Student: What surface does this nanobody cover on its target, the acyl-coenzyme A thioesterase THEM4 from Candidatus Cloacimonadota?

Target sequence: MENKEYQKCFVCGKENPIGLKVDFSLDDSGNATAKLMIASDYEGYPGVVHGGIISTLLDEAMAKAVFALGKAAFTANMSLKYRRQLSSNTPVTLEGRITTDRGRFIKTAATIFDDDGIYAEAEALFVLPRK

Starting nanobody: QVQLQESGGGLVQPGGSLRLSCIASGRTSGLTWFGWFRQVPGKERTFVSGINEIIGELYYVNSVKGRFTISRDRAKNTVYLQMNSLKPEDTAVYYCAAFDEDDAYYYWGQGTQVTVSS

The two are predicted to dock like this:
Amino acid sequence: MENKEYQKCFVCGKENPIGLKVDFSLDDSGNATAKLMIASDYEGYPGVVHGGIISTLLDEAMAKAVFALGKAAFTANMSLKYRRQLSSNTPVTLEGRITTDRGRFIKTAATIFDDDGIYAEAEALFVLPRK
Amino acid sequence: QVQLQESGGGLVQPGGSLRLSCIASGRTSGLTWFGWFRQVPGKERTFVSGINEIIGELYYVNSVKGRFTISRDRAKNTVYLQMNSLKPEDTAVYYCAAFDEDDAYYYWGQGTQVTVSS
Repeated sequence: MENKEYQKCFVCGKENPIGLKVDFSLDDSGNATAKLMIASDYEGYPGVVHGGIISTLLDEAMAKAVFALGKAAFTANMSLKYRRQLSSNTPVTLEGRITTDRGRFIKTAATIFDDDGIYAEAEALFVLPRK
Repeated sequence: QVQLQESGGGLVQPGGSLRLSCIASGRTSGLTWFGWFRQVPGKERTFVSGINEIIGELYYVNSVKGRFTISRDRAKNTVYLQMNSLKPEDTAVYYCAAFDEDDAYYYWGQGTQVTVSS
């Protein structure tokens, strides 16, 4: 799969003019992590980050962990739990990890949190398509 | 089916450099990812760096970012890890790995020792 548009990823792409431009790092366990603040431009209710933006961030964190290990897999399903409302411009940490790798089927989890606790969490199944 | 052979390890002083090489042979057409892991005795093998050929991205763990550079010579079926500014905590056995998308399977080399001592 070859695509000039990888630099236009809505979450991490540097060339997406409306992108979130999240800078992911990998820890020694291969977990994807990022520190960020989400601008008020991405609110749903006044002062509160849109739940859809949070879901996009969680999905990308999980995808980064999968891609780092060589799998161009797609999100087949994702379930989210929203725990606390996230105010705009609040410093948070985003983390994604692989929980089970079964070749073509990869289970993942992600959280967005601060020192006081979790704002949201997700689990997902990624699938590596057959040729 | 696929064989991976590492080379380039050795003893080096802190601040020094080494270049690891890994030659892939056999049925290499399905290999879509190449990477390096390392292992300290008594601990689990940990990820260091990788190349995802499908999405065209390079990956580094934070502890090596800015010091290590992964690269590939496709004509030689070889992946390299240039290790600069080496530290004693980089001491480990380094393993080359490749992912075969067709088989959904990882192949591993036998490892090469890197020792950084003052």

Tutor: It covers a helix end and the following loop, from the target's Lys64 to Ala72. Flanking these are a strand around Leu26, the N-terminal loop with Tyr6, and loops bearing Arg104 and Leu128. Numbering runs sequentially along each chain, without an antibody scheme. Every structure and outcome here comes from a computer model's picture of the interface, and none has been measured.

Student: Each trial is compared with the best design so far, the parent sequence. What does G56R do in the binder's CDR2?

Tutor: It is predicted to be harmless, ranking about level, and is not kept. Gly56 has no stable contact, and the arginine only grazes the target's Asn3. Meanwhile the binder's Ala104 loses touch with the target's Arg104.

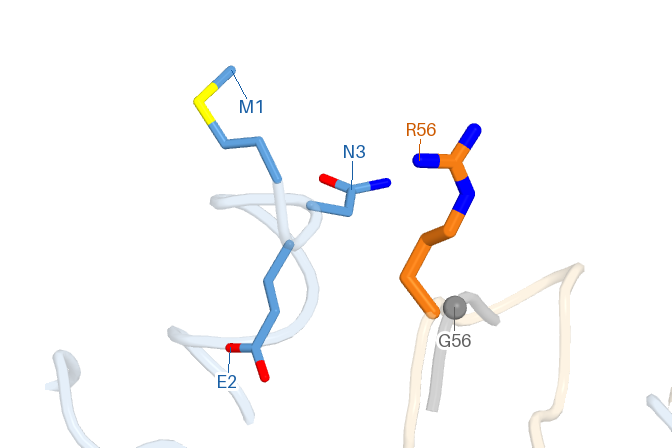
G56R is shown near the target's Glu2 and Asn3, with old side chains gray, new ones orange and target residues blue. Here and below, any dashes link polar atoms that lie close in one sampled model; the description keeps to bonds found in a majority of the models.

Student: What about D102N and Y106G in CDR3?

Tutor: The pair ranks far worse, with no reliable placement of the binder. In the parent sequence, Asp102's backbone hydrogen-bonds to the target's Arg104, while Tyr106 bonds to the backbone of the target's Leu69 and rests against Lys71. Losing that whole side chain is a plausible cause, but the changes are not separated.

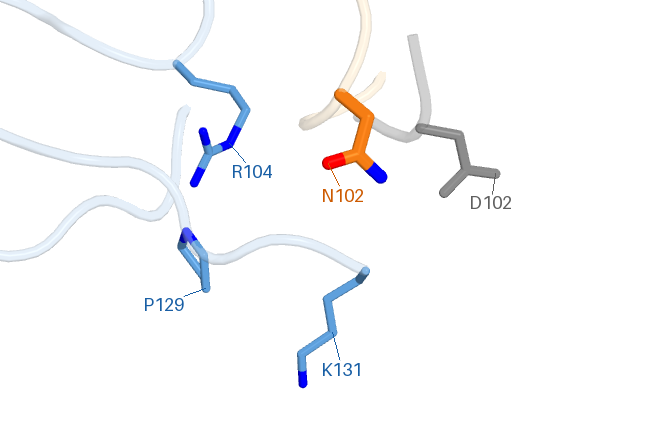
D102N is shown with the target's Arg104, Pro129 and Lys131.

Student: And I54V with Y59L?

Tutor: This variant underperforms in silico. Val54 loses the isoleucine's contact with the target's Ala72. Tyr59 lies against the target's Leu26, Phe67 and Ala68, whereas leucine trades Leu26 for Phe24 and Ser25. The binder shifts, and its Asn52 loses a hydrogen bond to the target's Phe67 backbone. Either change could be responsible.

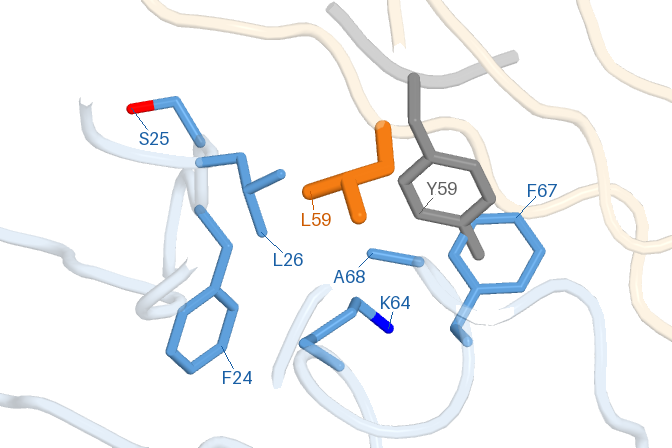
Y59L is shown with the target's Phe24, Ser25, Leu26, Phe67 and Ala68.

Student: How do F99E and A104T fare?

Tutor: They are predicted to be very harmful, leaving no trustworthy pose. Phe99 covers the target's Gly70, Lys71 and Leu128, and Ala104 fits against its Gly103 and Arg104. A carboxylate may suit that nonpolar packing poorly, or the branched threonine may crowd its site.

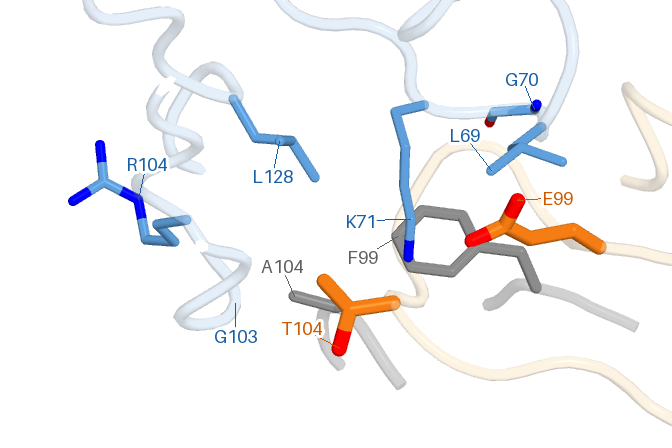
F99E and A104T are shown with the target's Gly70, Lys71, Gly103, Arg104 and Leu128.

Student: What happens with W33G in CDR1 plus Y59S?

Tutor: The variant ranks better and becomes the parent sequence. Trp33 bonds to the target's Ala68 backbone and leans on Leu69 and Gly70, while glycine merely brushes Gly70. Ser59 retains only the target's Ala68. However, the binder's Asn52 gains a hydrogen bond to the target's Lys71 backbone, so removing bulk may let CDR2 settle differently.

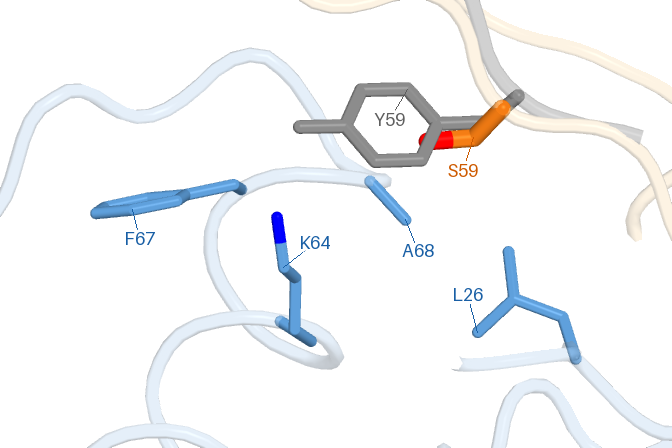
Y59S is shown with the target's Leu26, Lys64, Phe67 and Ala68.

Student: What if S59Y puts the tyrosine back?

Tutor: That is predicted to bind more tightly and is carried forward. The ring recovers the target's Leu26 and Phe67, a hydrophobic patch that serine seems too short to cover. Only W33G now differs from the start, so that change is favorable by itself.

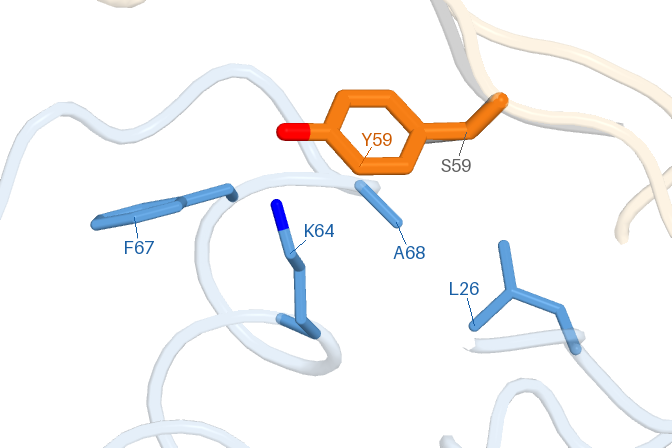
S59Y is shown with the target's Leu26, Phe67 and Ala68.

Student: How about G33L, E57D, Y59R and D102L together?

Tutor: They rank far worse, and the model cannot place the binder with confidence. In the parent sequence, Glu57 forms a salt bridge with the target's Lys64, and Asp102 with its Lys131. This variant shortens the first acid, removes the second, adds bulk at 33 and puts charge at the hydrophobic site of Tyr59. No single culprit can be named.

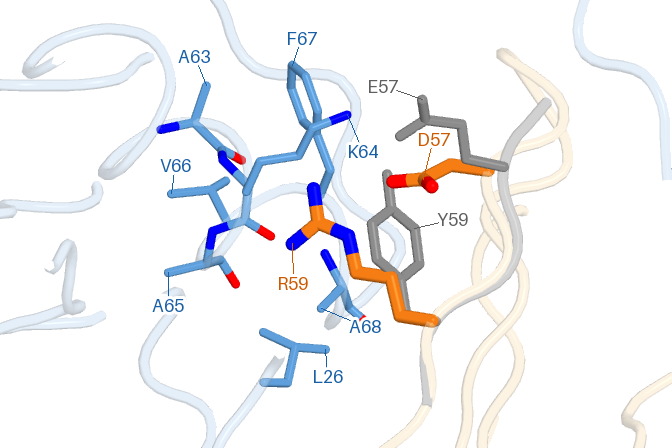
Y59R and E57D, laid onto the earlier design's pose, are shown with the target's Leu26, Lys64, Phe67 and Ala68.

Student: And E57L with F99Q?

Tutor: The pair underperforms badly in silico, with no dependable pose. Leucine cannot reproduce Glu57's salt bridge to the target's Lys64, and glutamine lacks the ring that Phe99 lays against the target's Lys71 and Leu128. Either loss could matter.

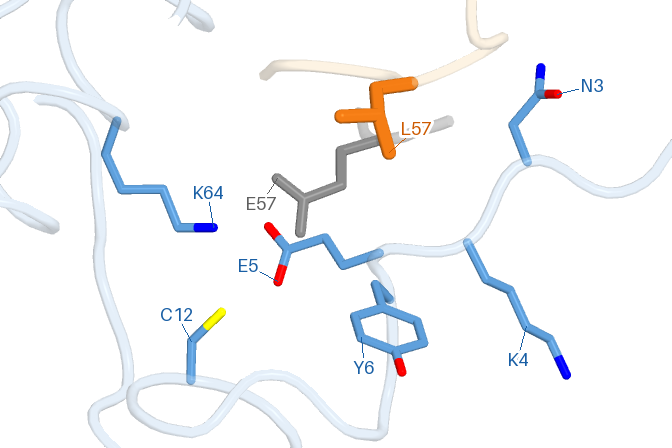
E57L is shown with the target's Glu5, Tyr6 and Lys64.

Student: What do I54V, G56R, E57D and E101Q do together?

Tutor: They are predicted to be helpful, and all enter the parent sequence. Val54 keeps the target's Ala72. Arg56 now lies against the target's Asn3 and Tyr6, bonding backbone to backbone with Tyr6. Asp57 preserves the salt bridge to the target's Lys64, though it sits near the like-charged Glu5. Gln101 keeps the glutamate's backbone bond to the target's Arg104, packs against Ala72 and Leu128, and hydrogen-bonds to the Ala72 backbone. Elsewhere, the binder's Thr32 and Tyr60 gain bonds to the backbone of the target's Gly70 and Leu26, respectively. This trial alone cannot divide the credit.

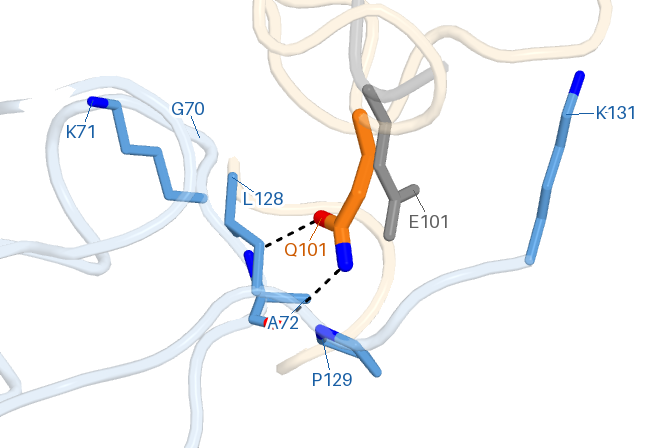
E101Q is shown with the target's Lys71, Ala72 and Leu128.

Student: What does Y106W do?

Tutor: It is predicted to bind more weakly, so tyrosine stays. Both rings touch the target's Leu69, but tryptophan loses the hydrogen bond to its backbone. That suggests the tyrosine hydroxyl matters.

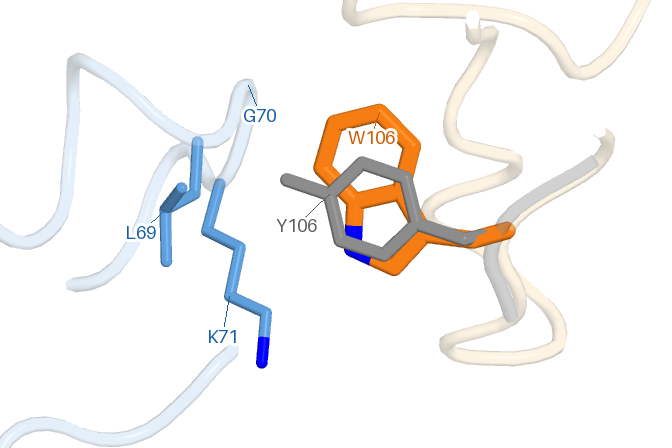
Y106W is shown with the target's Leu69, Gly70 and Lys71.

Student: And the reversal R56G?

Tutor: It ranks worse. Glycine keeps the backbone bond with the target's Tyr6 but loses the packing against Asn3 and Tyr6. The binder's Leu58 and Arg74 also let go of the target's Glu5 and Asn3. Arginine made no difference in the starting design, so its value apparently depends on the surrounding changes.

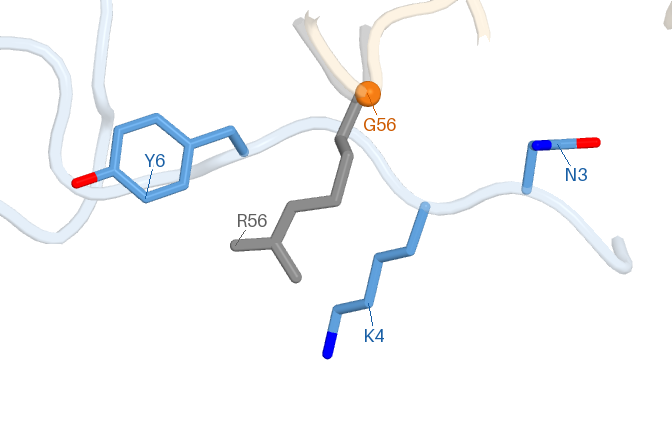
R56G is shown with the target's Asn3, Lys4 and Tyr6.

Student: How does F99Y compare?

Tutor: It ranks about the same, and phenylalanine stays. Tyrosine holds on to the target's Lys71 but not Leu128, and nearby CDR3 contacts lapse, including the bond from Asp102 to the target's Arg104. The contacts do not explain why this costs nothing apparent.

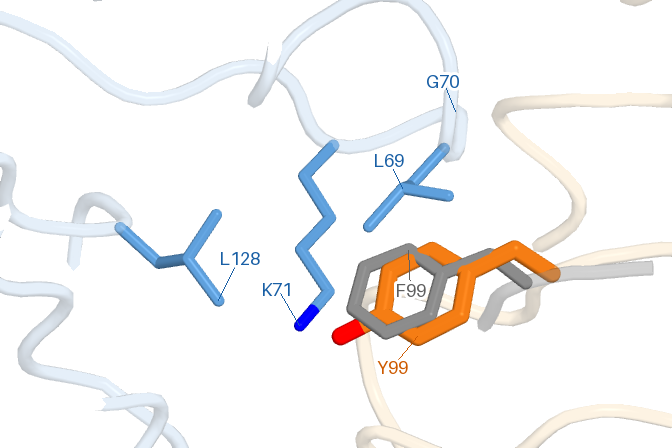
F99Y is shown with the target's Lys71 and Leu128.

Student: What about Y59F with D102W?

Tutor: The pair is predicted to be harmless, with no gain, and is not adopted. Phe59 covers the target's Leu26, Phe67 and Ala68 as tyrosine does, and adds Lys64. Trp102, like the aspartate, touches the target's Lys131 and bonds through its backbone to Arg104. Unless the effects cancel, neither the hydroxyl at 59 nor the charge at 102 is needed.

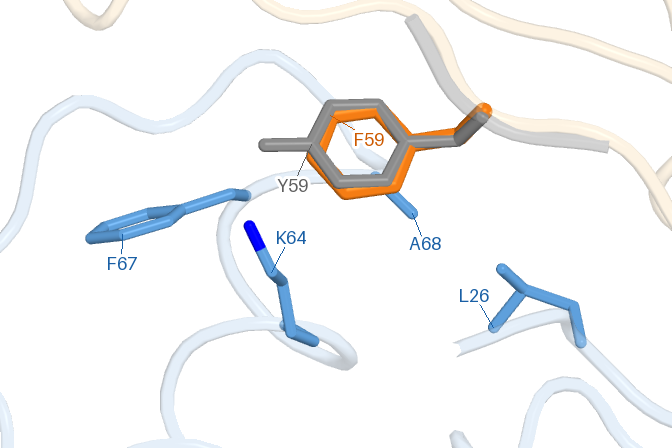
Y59F is shown with the target's Leu26, Lys64, Phe67 and Ala68.

Student: And Q101W?

Tutor: It underperforms in silico. Tryptophan reaches the target's Pro129 and Lys131, even bonding to the Pro129 backbone, but gives up glutamine's packing and hydrogen bond at Ala72. The binder's Arg56 also loses its backbone bond with the target's Tyr6. The new contacts apparently do not repay those losses.

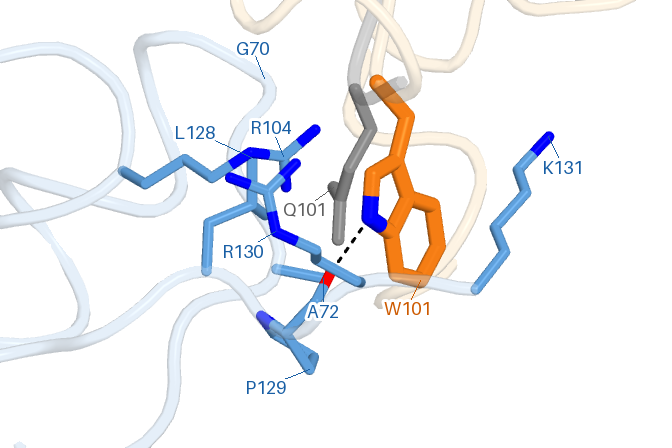
Q101W is shown with the target's Ala72, Leu128, Pro129 and Lys131.

Student: What comes of N52P and L58N?

Tutor: The variant is predicted to bind much more weakly. Asn52 hydrogen-bonds to the backbone of the target's Phe67 and Lys71, while proline, with no donor, only rests against Phe67. Asn58 loses the leucine's contact with the target's Glu5. The missing hydrogen bonds are a likely cause, though the changes are not tested apart.

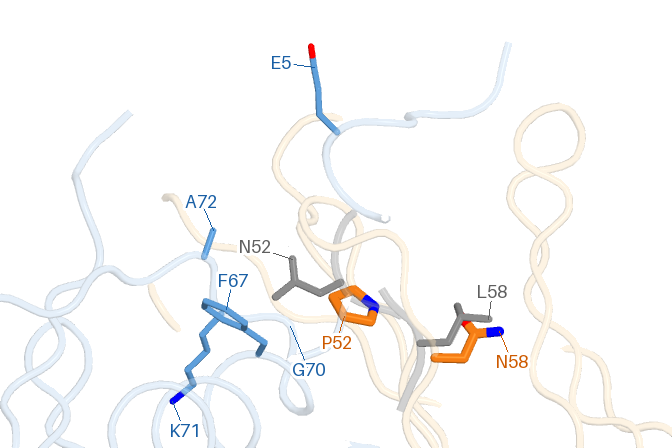
N52P and L58N are shown with the target's Glu5, Phe67, Gly70 and Lys71.

Student: How does Q101M do?

Tutor: It ranks worse. Methionine is close to glutamine in size and still touches the target's Ala72, but loses the hydrogen bond there and trades Leu128 for Pro129. Together with the tryptophan result, this suggests that the amide's bond to Ala72 is valuable.

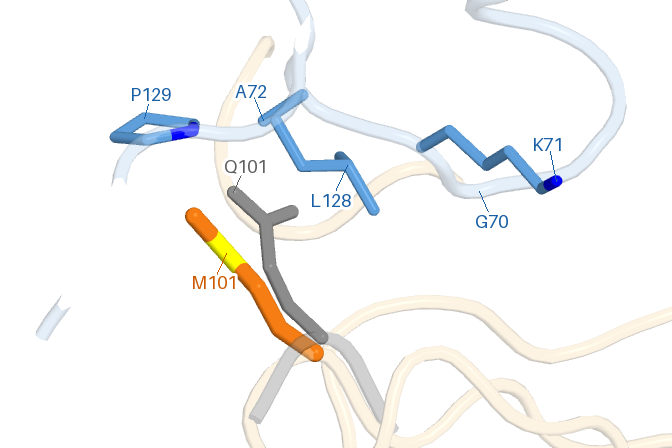
Q101M is shown with the target's Ala72, Leu128 and Pro129.

Student: And G33W, V54I, R56G and Q101Y together?

Tutor: They are predicted to be strongly harmful. Trp33 regains its bond to the target's Ala68 backbone, but the binder's Thr32 and Asn52 lose theirs to the target's Gly70 and Phe67. Ile54 and Tyr101 both leave the target's Ala72, with the tyrosine turning toward Pro129, and Gly56 loses Tyr6. This agrees with earlier results at 33, 56 and 101 without isolating any of them.

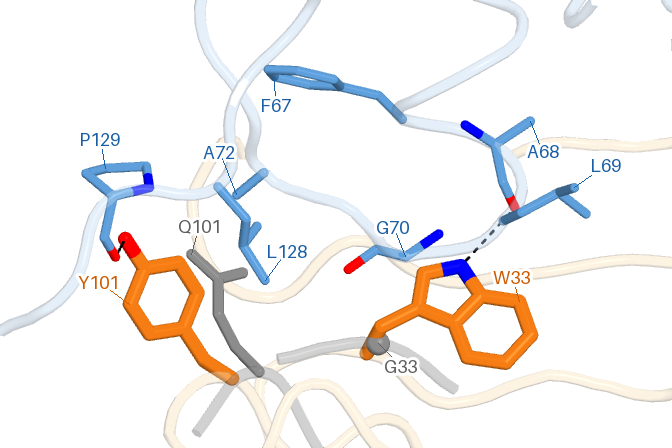
Q101Y and G33W are shown with the target's Ala68, Gly70, Ala72, Leu128 and Pro129.

Student: Which design is best overall?

Tutor: The one carrying W33G, I54V, G56R, E57D and E101Q. It ranks far better than the start, and its interface is predicted with confidence.

Final sequence: QVQLQESGGGLVQPGGSLRLSCIASGRTSGLTGFGWFRQVPGKERTFVSGINEVIRDLYYVNSVKGRFTISRDRAKNTVYLQMNSLKPEDTAVYYCAAFDQDDAYYYWGQGTQVTVSS

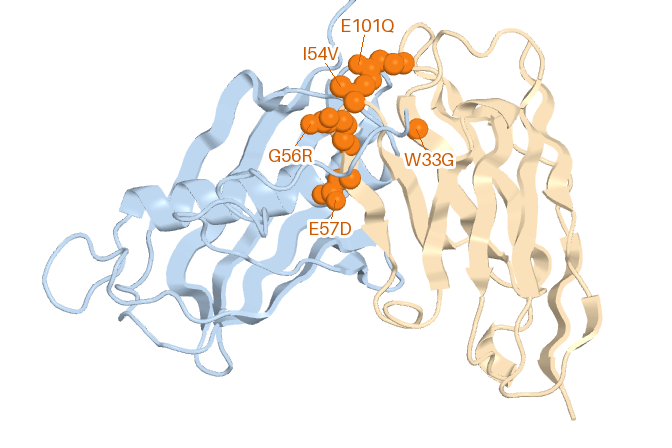
The whole final complex is shown with the target pale blue, the binder pale orange and side chains that differ from the start as orange spheres.

Student: So what does this target want from a binder?

Tutor: The predictions favor hydrogen bonds to the target's exposed backbone from Phe67 to Ala72, supplied by the binder's Thr32, Asn52, Gln101 and Tyr106. They also favor an aromatic ring at binder position 59 over the target's Leu26, Phe67 and Ala68, and phenylalanine or tyrosine at 99 against its Lys71. Glycine is preferred to tryptophan at 33, and with the final neighbors, arginine at 56 is favored against the target's Asn3 and Tyr6. An acid at 57 facing the target's Lys64 looks worth keeping, though its removal is never tested alone. Position 102 seems more tolerant, since its bond uses the backbone.

The predictions argue against serine at 59, tryptophan at 106 and hydrophobic replacements for Gln101. Less certainly, because they come with other changes, they disfavor proline at 52, leucine or arginine at 59, glutamate or glutamine at 99, and glycine at 106.